Scientist: The binder covers a surface of the archaeal protein translation factor SUI1 homolog, made of strands, loops and one side of a helix.

The target sequence is MGEICSTCGLPKEICACQAIEKETVAKIKVYITKKQFNKFVTIVEGLQGDELKRTFKELKHSLACGGSSKNGVIILQGSHRDKVAEYLTKLGYPKEVIQLA

The starting binder, a helical minibinder of 83 residues, is SNNMVKKLIKEIVRMFDEAFFLIKEIFKKNPDDDEVDKIDEELWALLEEFEQMEEPSEEDLEEIKERLEKILEKLKKKKAKLN

Predicted starting complex, target first:
Amino acid sequence: MGEICSTCGLPKEICACQAIEKETVAKIKVYITKKQFNKFVTIVEGLQGDELKRTFKELKHSLACGGSSKNGVIILQGSHRDKVAEYLTKLGYPKEVIQLA
Amino acid sequence: SNNMVKKLIKEIVRMFDEAFFLIKEIFKKNPDDDEVDKIDEELWALLEEFEQMEEPSEEDLEEIKERLEKILEKLKKKKAKLN
Repeated sequence: MGEICSTCGLPKEICACQAIEKETVAKIKVYITKKQFNKFVTIVEGLQGDELKRTFKELKHSLACGGSSKNGVIILQGSHRDKVAEYLTKLGYPKEVIQLA
Repeated sequence: SNNMVKKLIKEIVRMFDEAFFLIKEIFKKNPDDDEVDKIDEELWALLEEFEQMEEPSEEDLEEIKERLEKILEKLKKKKAKLN
């Protein structure tokens, strides 16, 4: 068994790399970006299909904001990263699959 | 040179800000309004078109403004009905 992650090259400390890999399985990325003509938007990536549509509608409802959902990406008007992460955990997503960038 | 494009861009940005504000106010009182959800979808599609423009002409900006005015009228009507 390679004790070595191809990225770090160290034994045993790479066990943390395996834990990171498990936490990124089916991950949901949440981050804020600044649009040219709006101050900020919150981006949520990693959802698909009906779950994307349902989560988008519930996020808009909970945050009382507008947004868009296309191609696995939710865009919410405003700076809501921490509130979105909190709401996702309320929906049942463990914190380990929620990546805040 | 010509500052009309710059003036139109500023006006359009202000109109988008107003539209986003109206959406927020409407959803605070009625979060499950499907008609407003459709208007919101139109608004974000228009924003995407506007943001993808590189060196827009006055005519391009006037078209954006006209479409945004129609969206604002719909939102103002919906807000007026919240009482």

Colleague: The structures and all effects on binding are a model's predictions, with no assay behind them. At the start, the binder's first helix reaches from the target's Phe37 to its Ala64 and Cys65. On the second helix, Asp37 and Asp40 pair with target Lys60, while Trp44 lies across target Gly66, Gly67, Ser68 and Ile75.

Scientist: What does mutating the binder's Phe50 to Asn do?

Colleague: Predicted affinity increases. On the second helix, Phe50 packs against target Phe37, whereas Asn50 makes a backbone hydrogen bond with target Gln36. The binder's Ile12 and Phe16 now cover Phe37, which may offset the missing ring, though its Glu51 loses a salt bridge to target Lys35. This becomes the current lead.

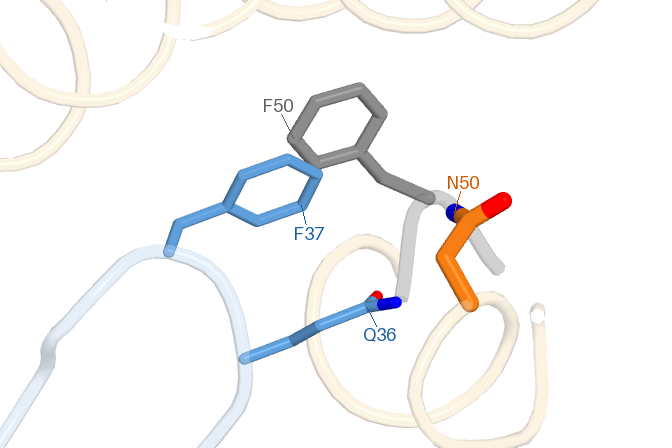
Phe50 to Asn near target Gln36 and Phe37, with the old side chain gray, the new one orange and target residues blue. Dashes in these pictures mark polar contacts in a single prediction; the text goes by what most predictions agree on, which may be fewer bonds.

Scientist: And adding Phe27 to Tyr with Leu47 to Phe?

Colleague: That scores above the current lead, and both are kept. On the first helix, Tyr27 preserves the packing on target Ala64 and Cys65, and also packs against and hydrogen-bonds to target Lys60. On the second, Phe47 extends leucine's contact with target Lys35 and Phe37 to Gln36 and Lys39. The Glu51 salt bridge returns too. Either mutation could account for the gain.

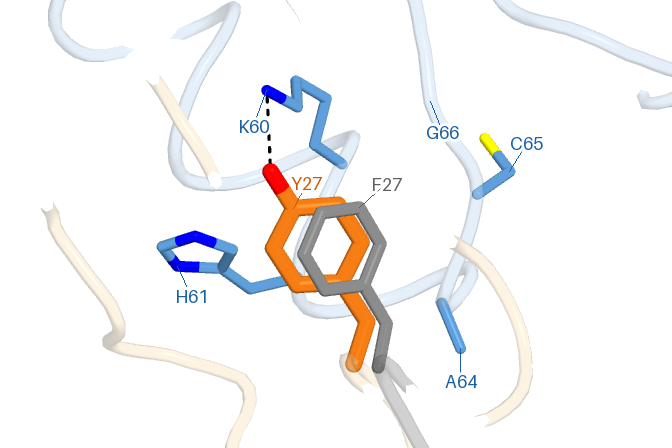
Phe27 to Tyr beside target Lys60, His61, Ala64, Cys65 and Gly66.

Scientist: What about Arg14 to Ala?

Colleague: It is predicted to be harmless, with no gain either, so the current lead stays. Neither side chain at this first-helix position contacts the target steadily.

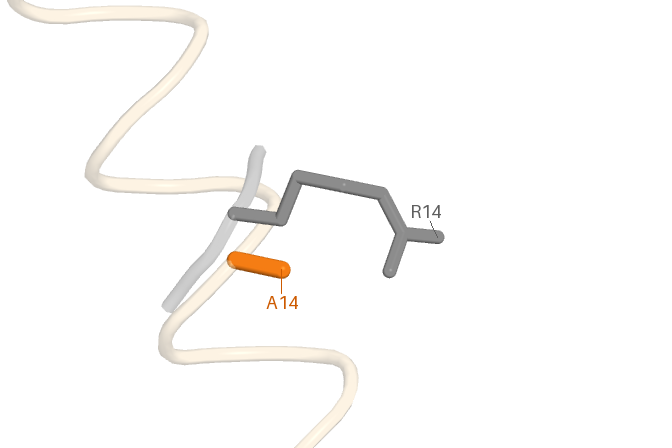
Arg14 to Ala, with no target residue close enough to draw.

Scientist: Ile9 to Lys together with Val13 to Glu?

Colleague: Predicted affinity is about unchanged, and neither is adopted. Ile9 has no steady contact by now, and Lys9 only grazes target Phe37. Glu13 packs on that ring as valine does, presumably through its nonpolar stem.

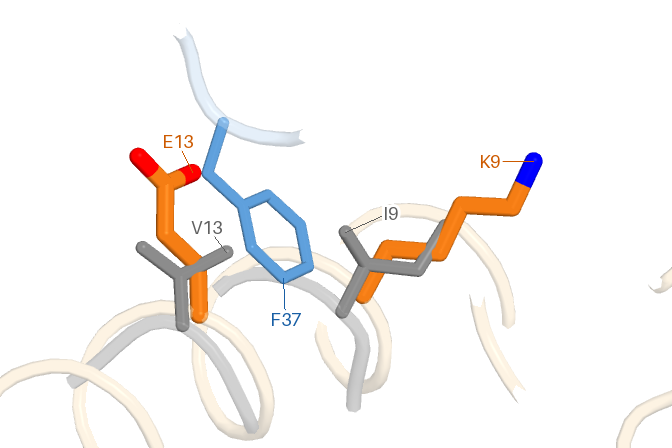
Ile9 to Lys and Val13 to Glu near target Phe37.

Scientist: How does Tyr27 to Lys fare?

Colleague: It scores below the current lead. Lysine still packs on target Ala64 and Cys65 but loses contact with Lys60, and the binder's Asp40 loses its salt bridge to that residue. A positive charge probably makes a poor neighbor for the target's lysine.

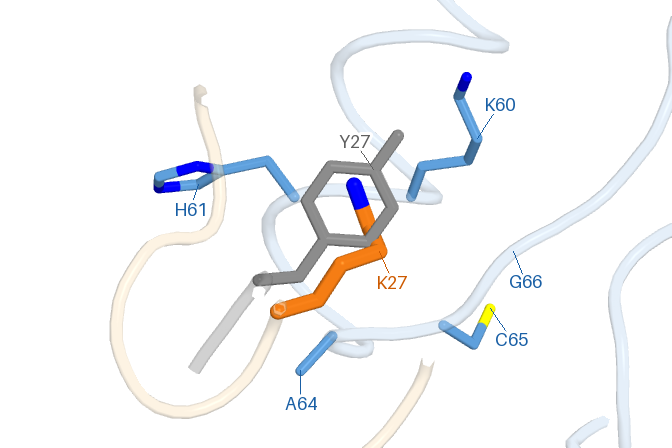
Tyr27 to Lys beside target Lys60, His61, Ala64, Cys65 and Gly66.

Scientist: Take Pro31 to Thr with Asp40 to Leu.

Colleague: The calculation strongly disfavors it and finds no reliable arrangement of the complex. In the current lead, Pro31 sits in a loop against target His61, while Asp40 pairs with target Lys60 and hydrogen-bonds to the Gly67 backbone. Leucine's side chain can do neither, a plausible cause, but losing the rigid proline may matter too.

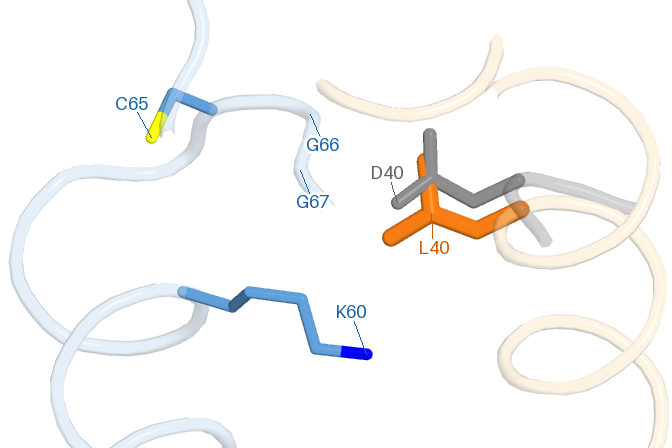
Asp40 to Leu near target Lys60, Cys65, Gly66 and Gly67.

Scientist: What follows from Phe16 to Ile and Asp17 to Arg?

Colleague: The variant scores level with the current lead, which stays. Ile16 still packs on target Phe37 and adds Lys39. Arg17 gives up aspartate's salt bridge to Lys39 and just brushes target Asn38. New contacts along the first helix may compensate.

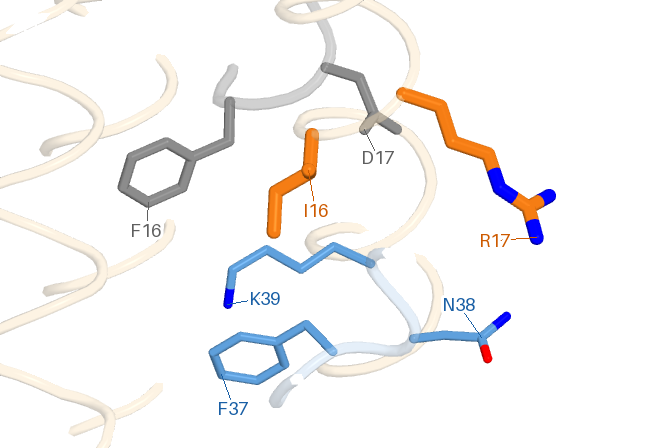
Phe16 to Ile and Asp17 to Arg near target Phe37, Asn38 and Lys39.

Scientist: And Lys24 to Glu, Lys28 to Ala and Asp37 to Glu?

Colleague: Together they are expected to reduce affinity. Positions 24 and 28 only skim the target before and after. The clearer change is that Glu37 loses aspartate's salt bridge to target Lys60, although this variant cannot isolate it.

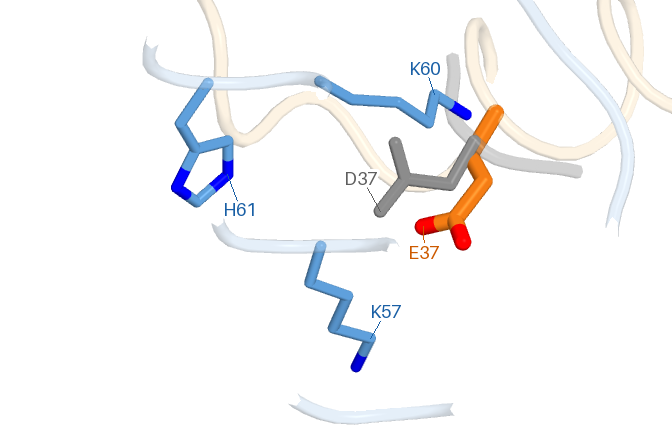
Asp37 to Glu near target Lys57, Lys60 and His61.

Scientist: Suppose we combine Lys24 to Val, Tyr27 to Leu and Asn50 to His.

Colleague: Predicted affinity decreases sharply. Val24 remains marginal, and His50 keeps a hydrogen bond to target Gln36. Leu27 loses tyrosine's hydrogen bond to target Lys60 and most of its packing, making it the likeliest contributor.

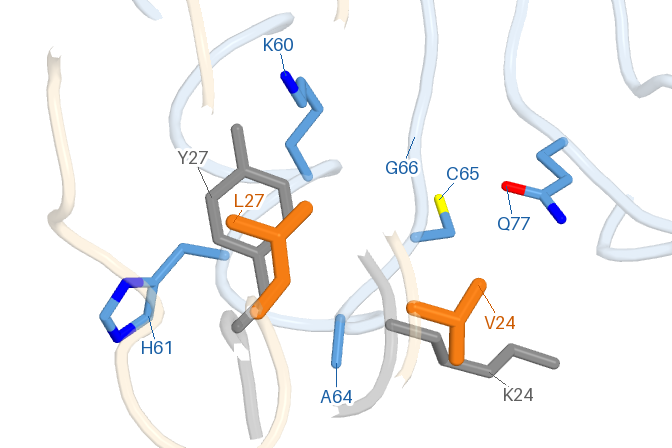
Tyr27 to Leu and Lys24 to Val near target Lys60, His61, Ala64, Cys65, Gly66 and Gln77.

Scientist: What of Tyr27 to Glu, Asp32 to Glu and Asn50 to His?

Colleague: This scores far below the current lead. Glu27 might seem a natural partner for target Lys60, yet it makes no steady contact. Glu32 loses the loop's faint touch on target Lys57 and His61, while His50 again bonds to target Gln36. Opposite charge apparently cannot stand in for the ring, though the other mutations may share the cost.

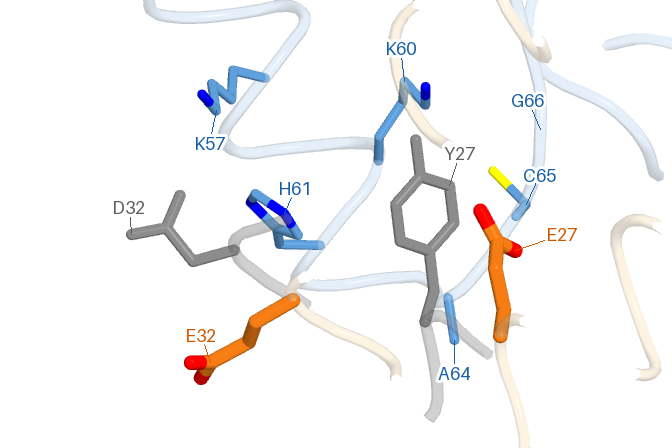
Tyr27 to Glu and Asp32 to Glu near target Lys57, Lys60, His61, Ala64, Cys65 and Gly66.

Scientist: Does Glu48 to Asp matter?

Colleague: The calculation is indifferent, so Glu48 stays. The shorter side chain loses a salt bridge from the second helix to target Lys70. That pair may be worth little, or a new one between binder Asp37 and target Lys57 may offset it.

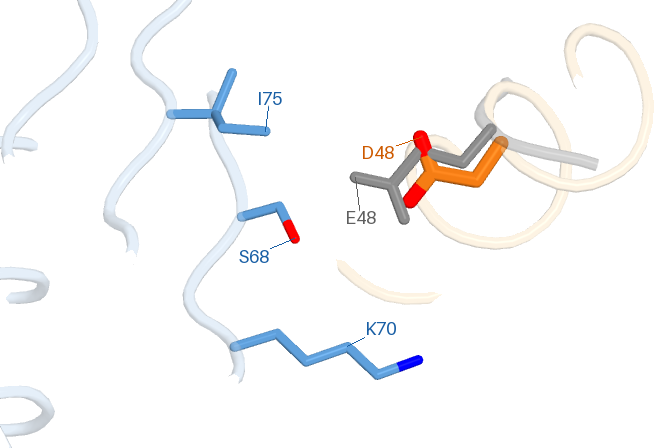
Glu48 to Asp near target Ser68, Lys70 and Ile75.

Scientist: How about Lys28 to Asp, Asp37 to Glu and Asn50 to Phe?

Colleague: They are predicted to be very harmful. Asp28 stays peripheral, and Glu37 switches from target Lys60 to Lys57. Phe50 returns to target Phe37 and drops the hydrogen bond to Gln36, while the binder's Phe16 leaves Phe37 and its Phe47 leaves Gln36. Both ends of the interface change, so no single mutation can be blamed.

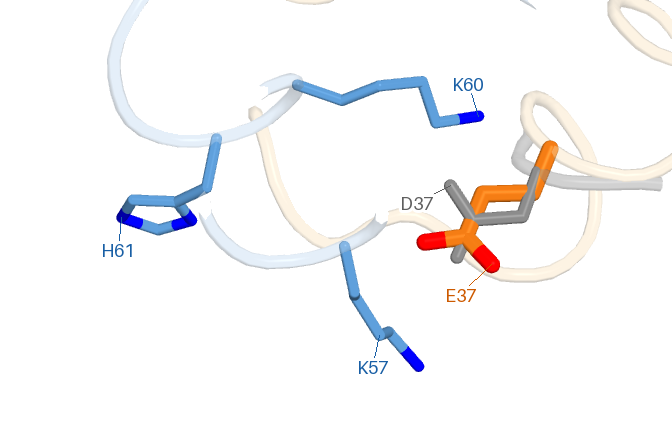
Asp37 to Glu beside target Lys57, Lys60 and His61.

Scientist: Asp17 to Glu, Tyr27 to Leu and Glu51 to Ala?

Colleague: Predicted affinity decreases. Glu17 loses the salt bridge to target Lys39, Ala51 loses the one to target Lys35, and Leu27 packs only on target Cys65. New contacts from binder Glu41 around target Ser68 seem not to make up for this.

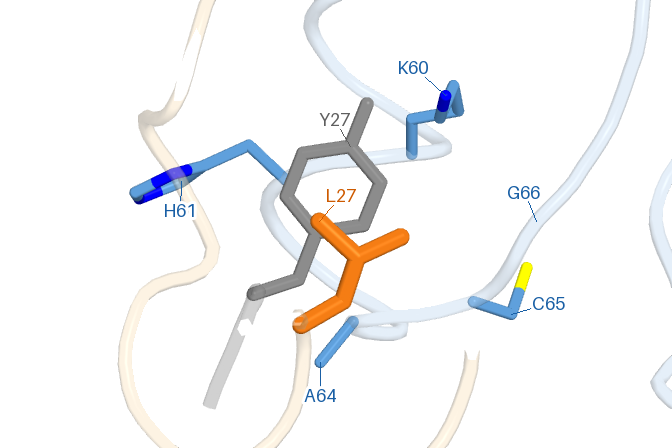
Tyr27 to Leu near target Lys60, His61, Ala64, Cys65 and Gly66.

Scientist: What happens with Lys24 to Asn, Tyr27 to Gln and Asp32 to Glu?

Colleague: A large drop in affinity is expected. Asn24 makes only glancing contacts, and Glu32 has no steady ones. Gln27 packs on target Ala64 and hydrogen-bonds to the Gly66 backbone, but lets go of Lys60 and Cys65. Within this combination, another hydrogen bond appears a poor exchange for tyrosine's contacts.

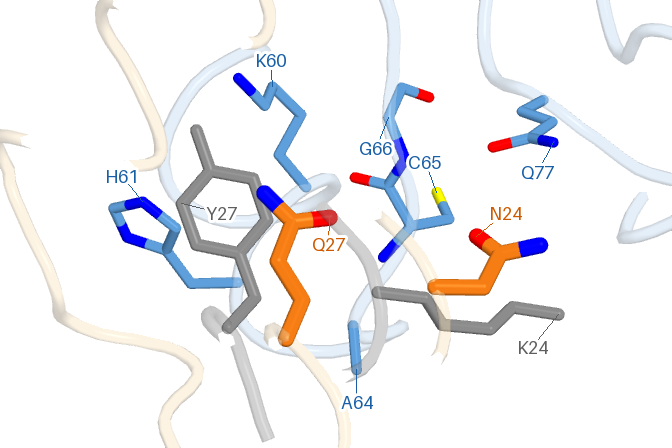
Tyr27 to Gln and Lys24 to Asn near target Lys60, His61, Ala64, Cys65, Gly66 and Gln77.

Scientist: And Asp37 to Glu paired with Glu48 to Asp?

Colleague: The pair is disfavored by the calculation. The salt bridges to target Lys60 and Lys70, respectively, both go. Since Asp48 alone is predicted to be harmless, this points to Glu37, whose extra carbon probably misplaces the charge.

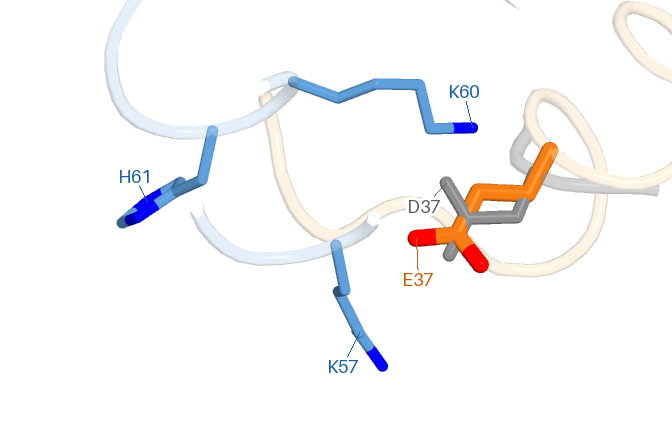
Asp37 to Glu with target Lys57, Lys60 and His61.

Scientist: What does Glu51 to Ile do?

Colleague: It is expected to reduce affinity. From the loop after the second helix, glutamate pairs with target Lys35 and hydrogen-bonds to the Gln36 backbone, while isoleucine hardly reaches Gln36. The binder's Phe47 and Asn50 lose their hydrogen bonds there too, suggesting that Glu51 steadies this polar corner.

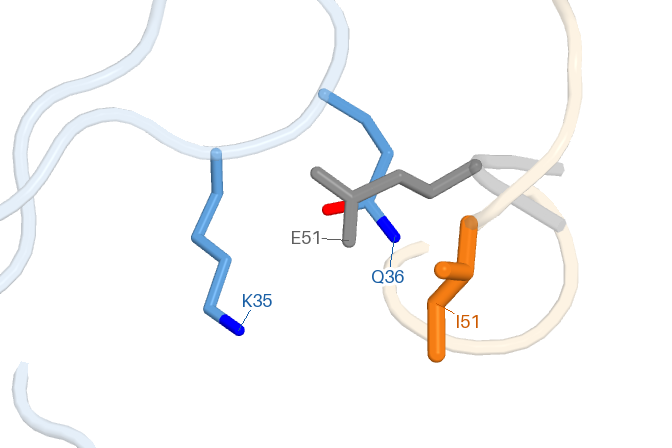
Glu51 to Ile near target Lys35 and Gln36.

Scientist: And Ile23 to Glu?

Colleague: That scores below the current lead. Both side chains merely brush target Gly66, so direct contacts explain little. Binder Tyr27, a helical turn away, stops packing on target Lys60, so isoleucine may help position the ring.

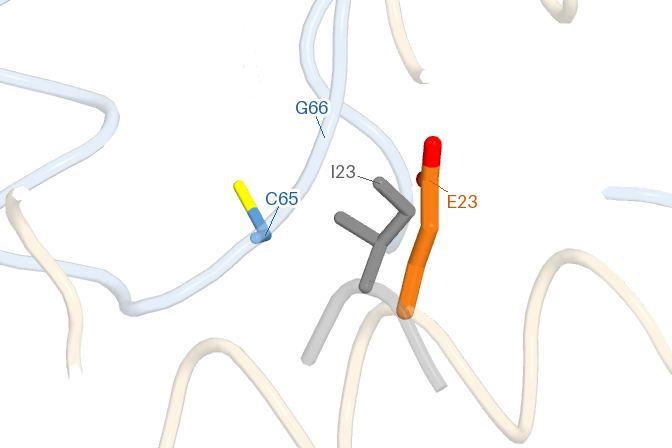
Ile23 to Glu near target Cys65 and Gly66.

Scientist: What about Val13 to Glu, Asp32 to Lys and Lys78 to Arg?

Colleague: The combination is predicted to be helpful and becomes the current lead. Glu13 keeps the packing on target Phe37 and adds a backbone hydrogen bond with Lys39. Lys32 only grazes target His61, and position 78, on the third helix, has no steady contact either way. The binder's Ile12 and Asn50 join in around Phe37, while its Asn50 and Glu51 lose hydrogen bonds to Gln36. Glu13 gives no gain when paired with Lys9, so the credit stays unassigned.

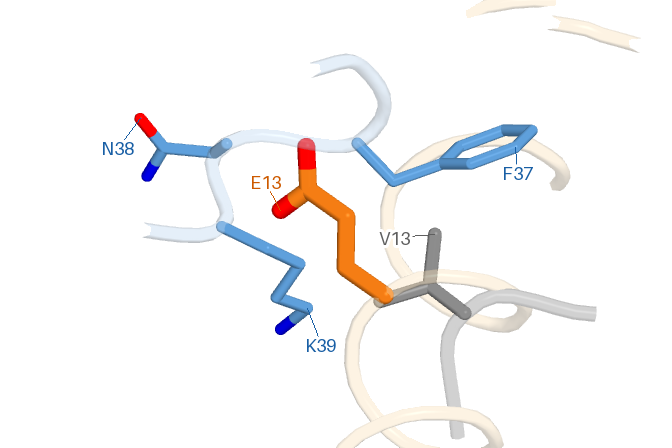
Val13 to Glu near target Phe37, Asn38 and Lys39.

Scientist: Which design comes out best overall?

Colleague: That last variant, which scores far above the start and has a confidently predicted interface. It carries Val13 to Glu, Phe27 to Tyr, Asp32 to Lys, Leu47 to Phe, Phe50 to Asn and Lys78 to Arg.

Its sequence is SNNMVKKLIKEIERMFDEAFFLIKEIYKKNPKDDEVDKIDEELWALFEENEQMEEPSEEDLEEIKERLEKILEKLKKRKAKLN

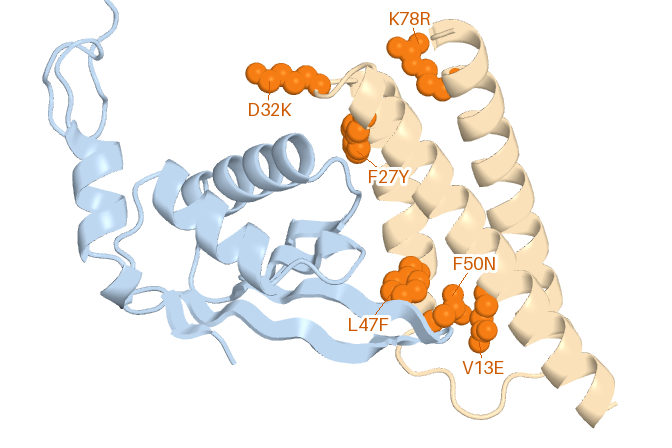
The final complex, with the target pale blue, the binder pale orange and side chains that differ from the start as orange spheres.

Scientist: So what does this target want from a binder?

Colleague: The predictions favor surrounding target Lys60 with tyrosine at binder position 27 and short acidic side chains at 37 and 40, with nonpolar Ile23 nearby. In the middle, binder Trp44 and Phe20 supply broad aromatic packing, though neither is varied here. At the other end, target Phe37 is covered by binder residues including Ile12, Phe16 and Phe47, with a small polar Asn50 alongside and Glu51 pairing with target Lys35.

The calculation disfavors variants that replace Tyr27 with a nonaromatic residue, lengthen Asp37, remove the charge at 51 or introduce one at 23, and strongly disfavors replacing Pro31 and Asp40 together. Binder positions 9, 14 and 48 appear more forgiving.